# Mutating a nanobody against an Alcanivorax four helix bundle protein

Target, a four helix bundle protein from Alcanivorax: MQVKGRACCKEVKSLARRYQNLRVWQAAMEMAEAAYGVVTHFPDSERFGLVQQMQRSALSVPSNIAEGYGRGGDVEFRRFLRIARGSLFELETQLIVAERLGYGSRADLEPLIEKVFALLSGMLRKLEGA

Starting nanobody (VHH), numbered sequentially along the chain: QVQLVESGGGMVQPGGSLRLSCAASGFTFSDYAMSWVRRAPGKGPEWVSTIMWTGRSKDYADSVKGRFTISRDNAKNTLYLQMNSLKPEDTALYYCAKGGDYRVYDFDYWGQGTQVTVSS

Predicted structure:
Amino acid sequence: MQVKGRACCKEVKSLARRYQNLRVWQAAMEMAEAAYGVVTHFPDSERFGLVQQMQRSALSVPSNIAEGYGRGGDVEFRRFLRIARGSLFELETQLIVAERLGYGSRADLEPLIEKVFALLSGMLRKLEGA
Amino acid sequence: QVQLVESGGGMVQPGGSLRLSCAASGFTFSDYAMSWVRRAPGKGPEWVSTIMWTGRSKDYADSVKGRFTISRDNAKNTLYLQMNSLKPEDTALYYCAKGGDYRVYDFDYWGQGTQVTVSS
């Protein structure tokens, strides 16, 4: 049964007042957490190489979304969303490198990367068409 | 068309447990954040808990932390709320709510609710 309407709760307003309400940011955070999990299986020889680079790329995605939101205005937000997408491409490339080197399958992280791509693209289209 | 049907409510004594379910249809369940919201007698809606689409990220109101556990089964299109150590102040109509296309706490659809009553 469908019920129309939006719930406006005091506790929800507190949680929703900033970039944390953005679906794209929440997806990017889940992806970044997963990326940290994936790199724990890499060889110790990569601790300050590919592990560190992938952690930086993964964190850059939600960080740029939040920064774009915080700078205000749709122009800055779109610019930072594109920077976030660039970081996402970088992470995807690093994940492919890791797979080719035999450090693990990209299967666990790839669907999360794809969801962030879809949400970034949807948000950029919404801001440009609005 | 989006449908959310809650079940599992009932009457329990303080300290008891209940498990709520929400059957979802009419949208791609695994693409959306889902939440529980409750309405106590004579009060406005109170957010209880939210779970993101993979189930990895969960959040709770301070009043229920440590007692309630939100979960989801994306294969069965079902949202759950395990409620333990129930208190009289947990008495409320509990709603299943769907997050919006862009904002996870802007609930665009919610069900009719299931009643939970905690009393001696």

All structures, and every gain or loss in binding, were computed rather than measured.

## Step 1: R103S/D108E

Both mutations fell in the binder's CDR3, where Arg103 rested against target Asn21 and Asp108 grazed target Val3 and Gly5. Predicted binding was weaker, so the starting sequence remained the working design. The variant could not be placed reliably on the target. Serine may have been too short to cover Asn21, although either mutation could have been responsible.

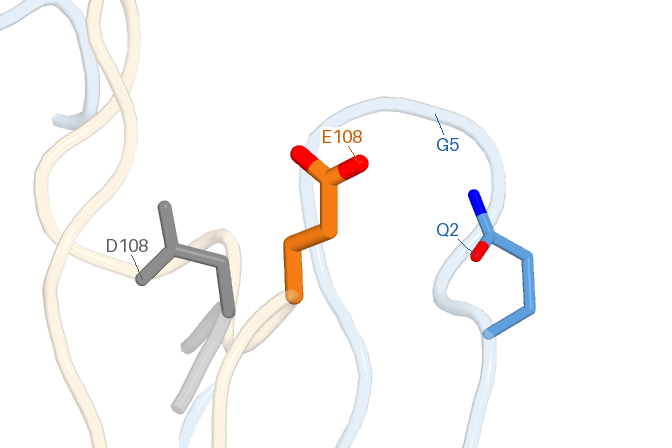
D108E is shown with target Gln2 and Gly5, with the old side chain gray, the new one orange and target residues blue. Here and below, any dashes link polar atoms that lie close in one sampled model; the discussion ignores those that don't recur across predictions.

## Step 2: W53Y/D101W

Trp53 in CDR2 lay against target Arg23, Gln26, Ala27 and Lys115 and hydrogen-bonded to Glu30, while Asp101 in CDR3 made a backbone hydrogen bond with Arg23. The pair greatly reduced predicted binding and was dropped. No dependable model of the complex emerged. A poorly accommodated hydroxyl at 53 and excess bulk at 101 were both plausible causes.

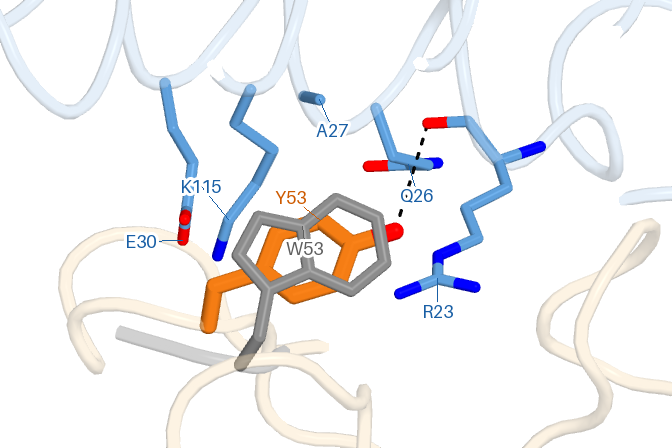
W53Y is shown with target Arg23, Gln26, Ala27, Glu30 and Lys115.

## Step 3: Y32E/D101E

Two binder residues at target Arg23 became glutamate: Tyr32 in CDR1, which leaned on it, and Asp101, with its backbone hydrogen bond. Predicted binding was stronger, and this became the working design.

Glu32 formed a salt bridge with Arg23, whereas Glu101 only brushed it. The new charge pair probably outweighed the losses elsewhere, which included the salt bridge from binder Asp31 to target Lys115 and the main-chain bond from binder Trp110 to target Val3. Neither glutamate was tested alone, however.

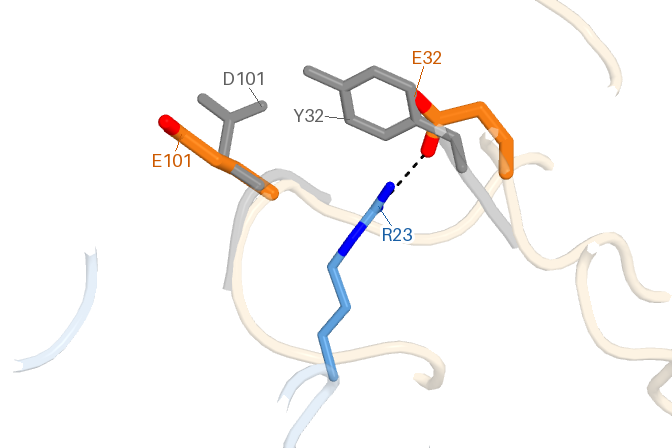
Y32E and D101E are shown with target Arg23.

## Step 4: S57N/Y109E

Ser57 in CDR2 scarcely reached target Gln26 and Glu30, and Tyr109 in CDR3 lay on target loop residues Val3 and Lys4. The variant was superior by the score, and both mutations were carried forward.

Asn57 settled against Glu30 and hydrogen-bonded to target Glu33, while Glu109 had only a glancing contact with target Gly5. The longer amide may have helped by bringing a donor within reach of this acidic stretch of helix, though its contribution was not isolated.

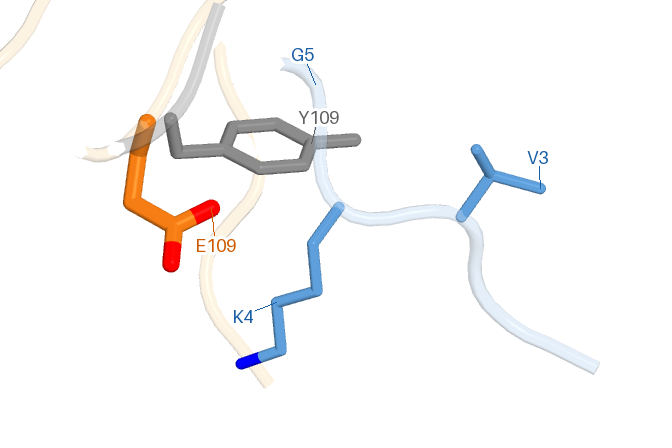
Y109E is shown with target Val3, Lys4 and Gly5.

## Step 5: N57R/Y105F

This step replaced Asn57, the partner of target Glu30 and Glu33, and CDR3's Tyr105, which touched target Leu15 and Asn21 and made a backbone hydrogen bond with the latter. Predicted binding was far weaker, and neither mutation was kept.

The nanobody shifted on the target, with Arg57 bonding to the backbone of target Arg125 and Phe105 meeting target Val12. Losing the former contacts at both positions likely explained the drop.

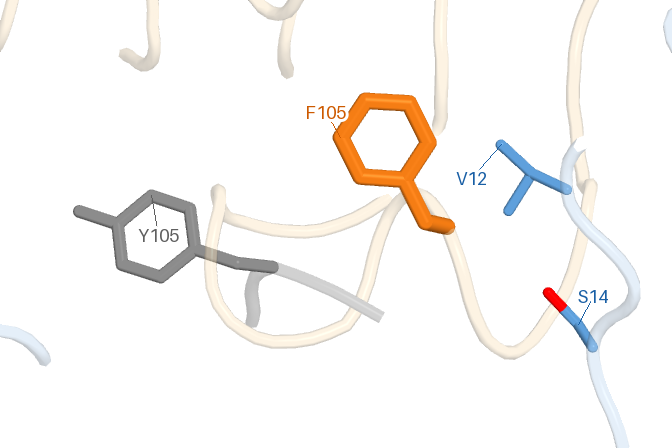
Y105F is shown with target Val12 and Ser14, with the old binder laid onto the new pose.

## Step 6: T54K/F107W

Thr54 in CDR2 sat against target Glu30 and hydrogen-bonded to it, and Phe107 in CDR3 touched target Val12. With predicted binding reduced, the working design stayed as it was.

Lys54 still touched Glu30 but formed neither a hydrogen bond nor a salt bridge, and Trp107 contacted target Cys8. Binder Asn57 also lost its bond to Glu33. A complementary charge was apparently no substitute for a short, well-placed hydroxyl, though the larger ring at 107 may have contributed.

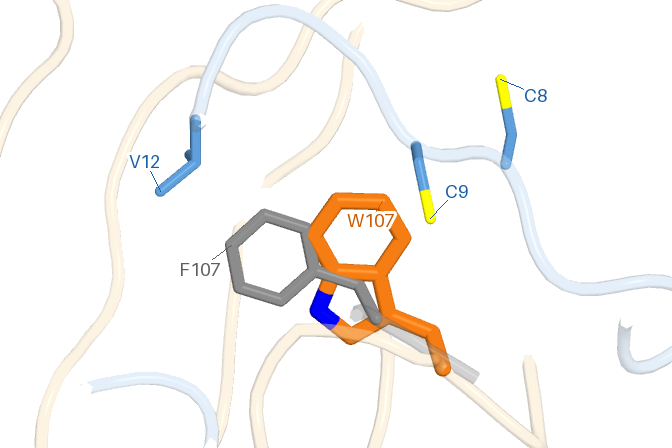
F107W is shown with target Cys8, Cys9 and Val12.

## Step 7: D31W/V104N

Asp31 in CDR1 made backbone hydrogen bonds with target Arg23 and Lys115. Val104 in CDR3 paired its main chain with that of target Asn21 and nestled among Asn21, Arg23 and Gln26. The variant proved far inferior by the score and was discarded. Its placement was uncertain, but β-branched valine favors an extended backbone, so asparagine may have loosened the pairing.

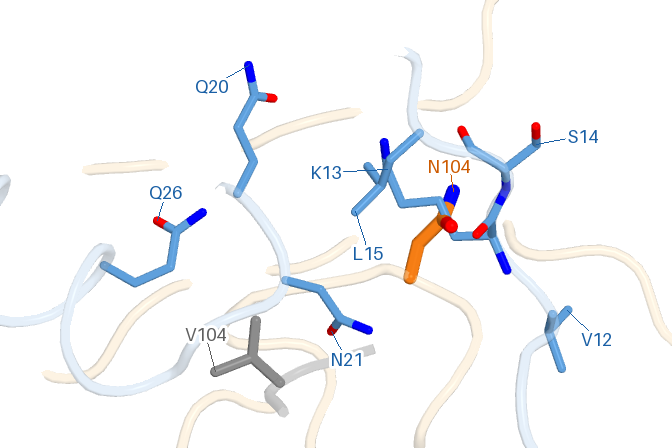
V104N is shown with target Gln20, Asn21, Gln26 and nearby loop residues, with the variant laid onto the earlier design's pose.

## Step 8: Y105F/E109N

Binder Tyr105, against target Leu15 and Asn21, again lost its hydroxyl, this time alongside a mutation of Glu109, which skimmed target Gly5. Predicted binding was weaker, leaving the working design in place.

Phe105 kept the Asn21 interactions but not the Leu15 contact, and Asn109 found no lasting partner. Both Phe105 variants had lost Leu15, suggesting that the hydroxyl helped position the ring.

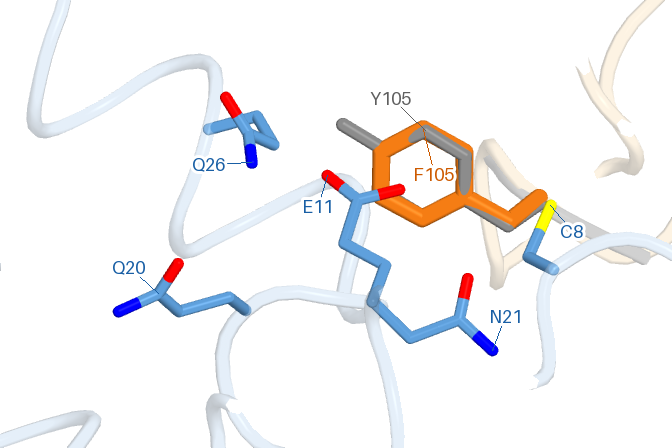
Y105F is shown with target Cys8, Glu11, Gln20, Asn21 and Gln26, with the old binder laid onto the new pose.

## Step 9: N57R/Y105T

Arginine again replaced Asn57 at target Glu30 and Glu33, while threonine replaced Tyr105 at target Leu15 and Asn21. The combination reduced predicted binding and was set aside.

Arg57 formed a salt bridge with Glu33 and a hydrogen bond with target Gln26, and binder Asp106 gained a salt bridge with target Arg6. However, Thr105 moved to target Val12, binder positions 104 to 106 lost hydrogen bonds to Asn21, and Thr54 lost its bond to Glu30. The new charge pairs seemingly could not repay those losses.

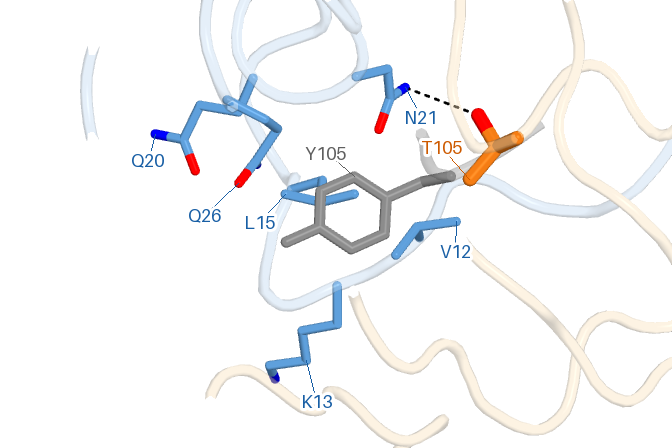
Y105T is shown with target Val12, Lys13, Leu15, Gln20, Asn21 and Gln26.

## Step 10: D31R/R56H

Binder Asp31 had backbone hydrogen bonds with target Arg23 and Lys115, while Arg56 in CDR2 lightly contacted target Glu30. By the score the result was inferior, and it was not retained.

Arg31 kept only the Arg23 bond, His56 made no consistent contact, and Asn57 let go of target Glu33. Placing a positive charge beside two basic target residues, while removing one near an acidic patch, was probably unfavorable.

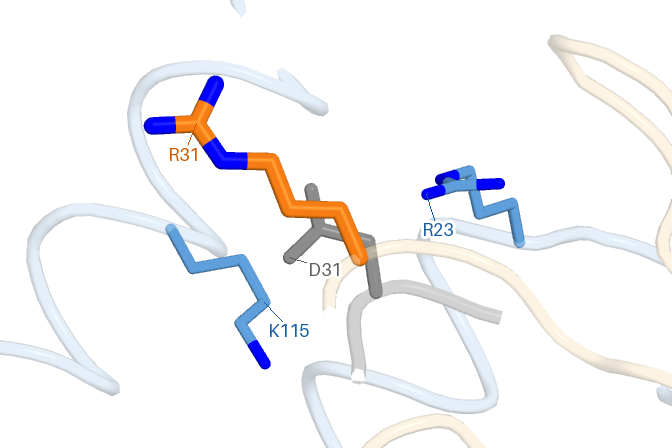
D31R is shown with target Arg23 and Lys115.

## Step 11: Y102V/D108Y

Tyr102 in CDR3 paired its main chain with target Arg23 and lay against target Met123 and Lys126. Binder Asp108 just reached target Gly5 and Arg6. Predicted binding was much weaker, and the working design stood. With no trustworthy placement, the cause remained open, but valine probably could not span the distance to Met123 and Lys126.

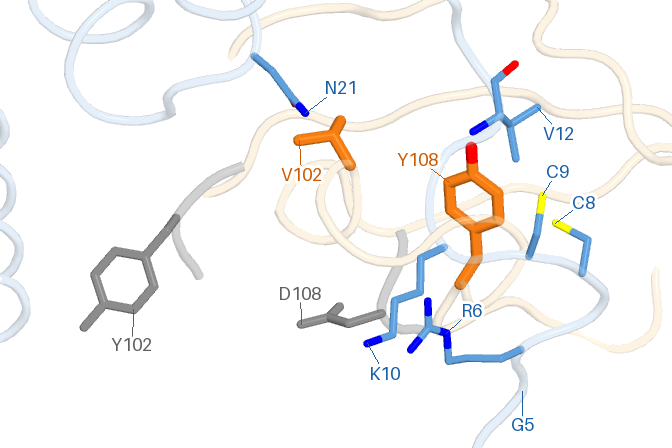
Y102V and D108Y are shown with target residues including Gly5, Arg6 and Asn21, with the variant laid onto the earlier design's pose.

## Step 12: W53F/E109Y

Binder Trp53 contacted target Arg23, Gln26, Ala27, Glu30 and Lys115, hydrogen-bonding to Glu30. Glu109, at the edge of target Gly5, reverted to tyrosine. Predicted binding improved, making this the working design.

Phe53 retained Arg23, Gln26 and Ala27, and Tyr109 brushed target Val3, Lys4 and Gly5. Binder Glu101 gained a backbone hydrogen bond with Arg23, while Asp106 lost its bond to target Asn21. The indole's hydrogen bond thus appeared dispensable. A smaller nonpolar ring may have fitted the helix better, although the restored tyrosine could also have helped.

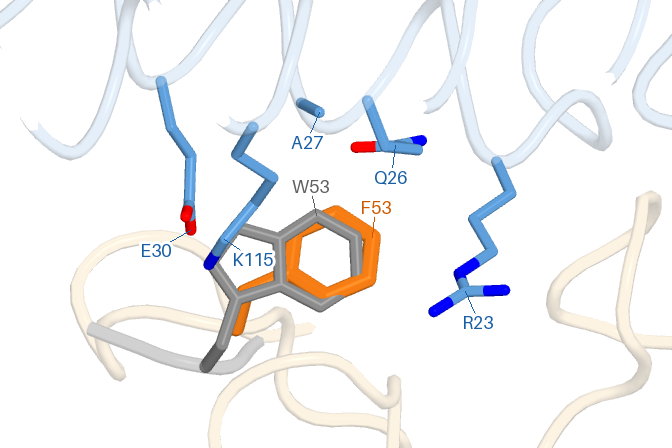
W53F is shown with target Arg23, Gln26, Ala27, Glu30 and Lys115.

## Step 13: F53T/E101Q

Binder Phe53 covered target Arg23, Gln26 and Ala27, and Glu101 had its backbone bond with Arg23. Mutating them sharply reduced predicted binding, so both residues stayed.

Gln101 preserved the backbone bond. Thr53 gave up the ring's contacts and hydrogen-bonded to target Glu30, while neighboring Thr54 lost its whole hold on that residue. The new bond probably just displaced existing ones, and losing a negative charge near Arg23 may have added to the cost.

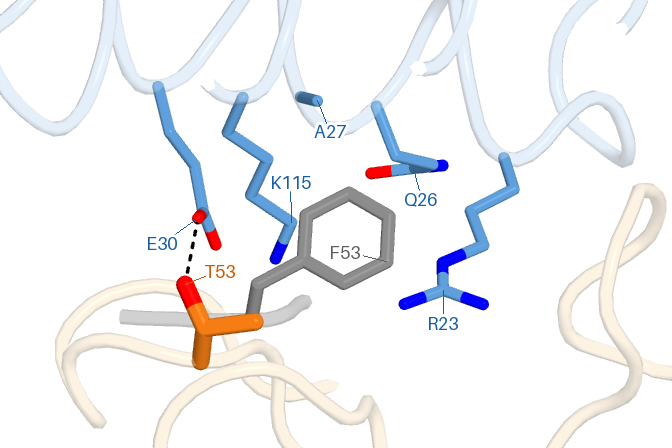
F53T is shown with target Arg23, Gln26, Ala27, Glu30 and Lys115.

## Step 14: M52K/R103E

Met52 in CDR2 rested on target Gln26, and Arg103 in CDR3 on target Asn21. This variant was inferior by the score and went no further.

Both new side chains kept those partners, and Lys52 added a hydrogen bond to Gln26. Yet binder Val104 and Tyr105 each lost a backbone hydrogen bond with Asn21, suggesting that CDR3 was less well seated.

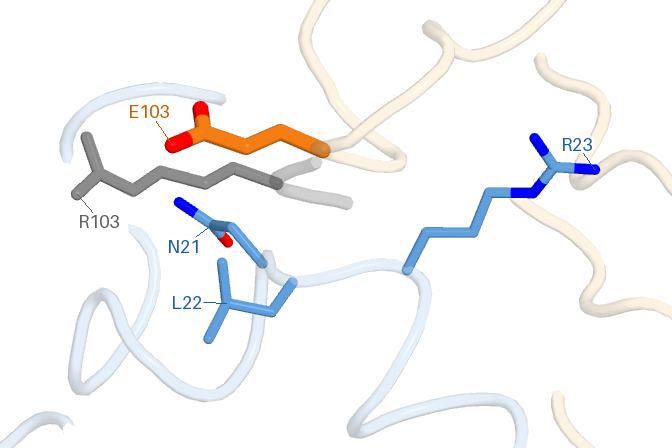
R103E is shown with target Asn21, Leu22 and Arg23.

## Step 15: F53N/Y105Q

Amides replaced two binder rings: Phe53, on target Arg23, Gln26 and Ala27, and Tyr105, on target Leu15, Arg17 and Asn21. Predicted binding was far weaker, and the pair was rejected. The complex could not be modelled convincingly, plausibly because both CDR2 and CDR3 had lost a broad packing surface.

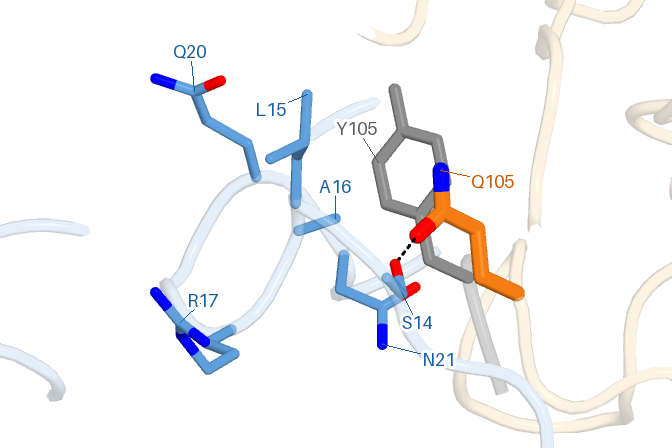
Y105Q is shown with target Ser14 through Arg17, Gln20 and Asn21.

## Step 16: Y102L/V104N

Binder Tyr102 and Val104 made the main-chain pairs with target Arg23 and Asn21, with the tyrosine also reaching Met123 and Lys126. The variant was far inferior by the score, and the working design was retained. No reliable pose was found, as in the earlier steps that altered either position. These side chains may have supported the backbone pairing.

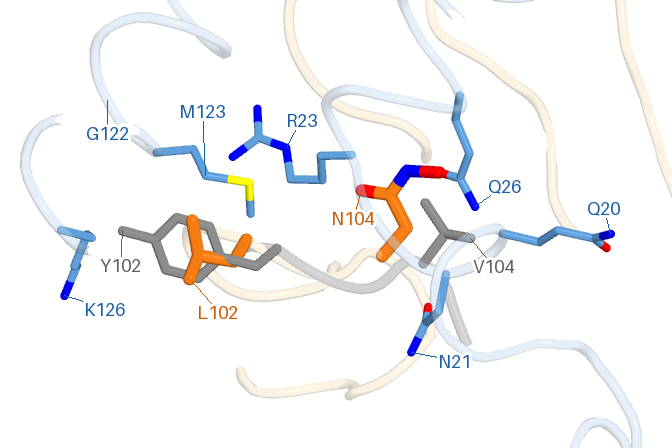
Y102L and V104N are shown with target residues including Asn21, Arg23, Gln26, Met123 and Lys126.

## The final design

The best design came from step 12. It carried Y32E/W53F/S57N/D101E, with position 109 back to tyrosine, and its predicted binding was far stronger than at the start, with a confidently modelled interface.

Final sequence: QVQLVESGGGMVQPGGSLRLSCAASGFTFSDEAMSWVRRAPGKGPEWVSTIMFTGRNKDYADSVKGRFTISRDNAKNTLYLQMNSLKPEDTALYYCAKGGEYRVYDFDYWGQGTQVTVSS

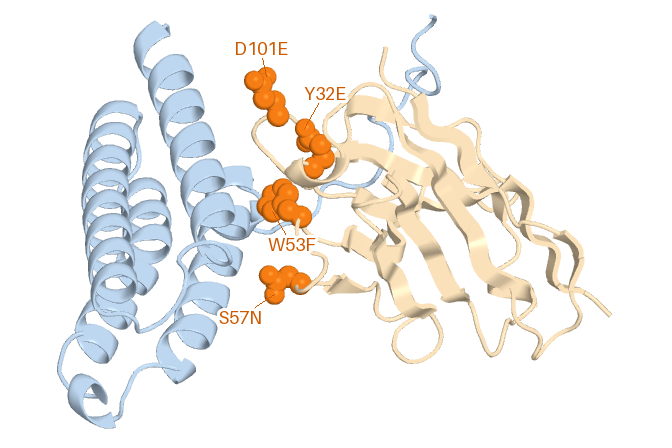
The final complex is shown with the target pale blue, the binder pale orange and side chains that differ from the start as orange spheres.

## What this target wants from a binder

The predictions favored a CDR3 whose backbone paired with target Asn21 and Arg23. It worked best with tyrosine at 102 reaching target Met123 and Lys126, compact valine at 104, and tyrosine at 105 against target Leu15 and Arg17. Along the helix, they favored acidic side chains at binder 32 and 101 near Arg23, a nonpolar aromatic ring at 53 over Gln26 and Ala27, and short neutral donors at 54 and 57 for Glu30 and Glu33.

The predictions disfavored variants with small polar residues at 53, aliphatic ones at 102, asparagine at 104, any tested replacement at 105, or long basic side chains at 31, 52, 54 or 57. Because mutations came in pairs, these individual preferences remain inferences. More broadly, new salt bridges and hydrogen bonds did not improve predicted binding when they came at the expense of the backbone bonds with target Asn21 or of Thr54's hold on target Glu30.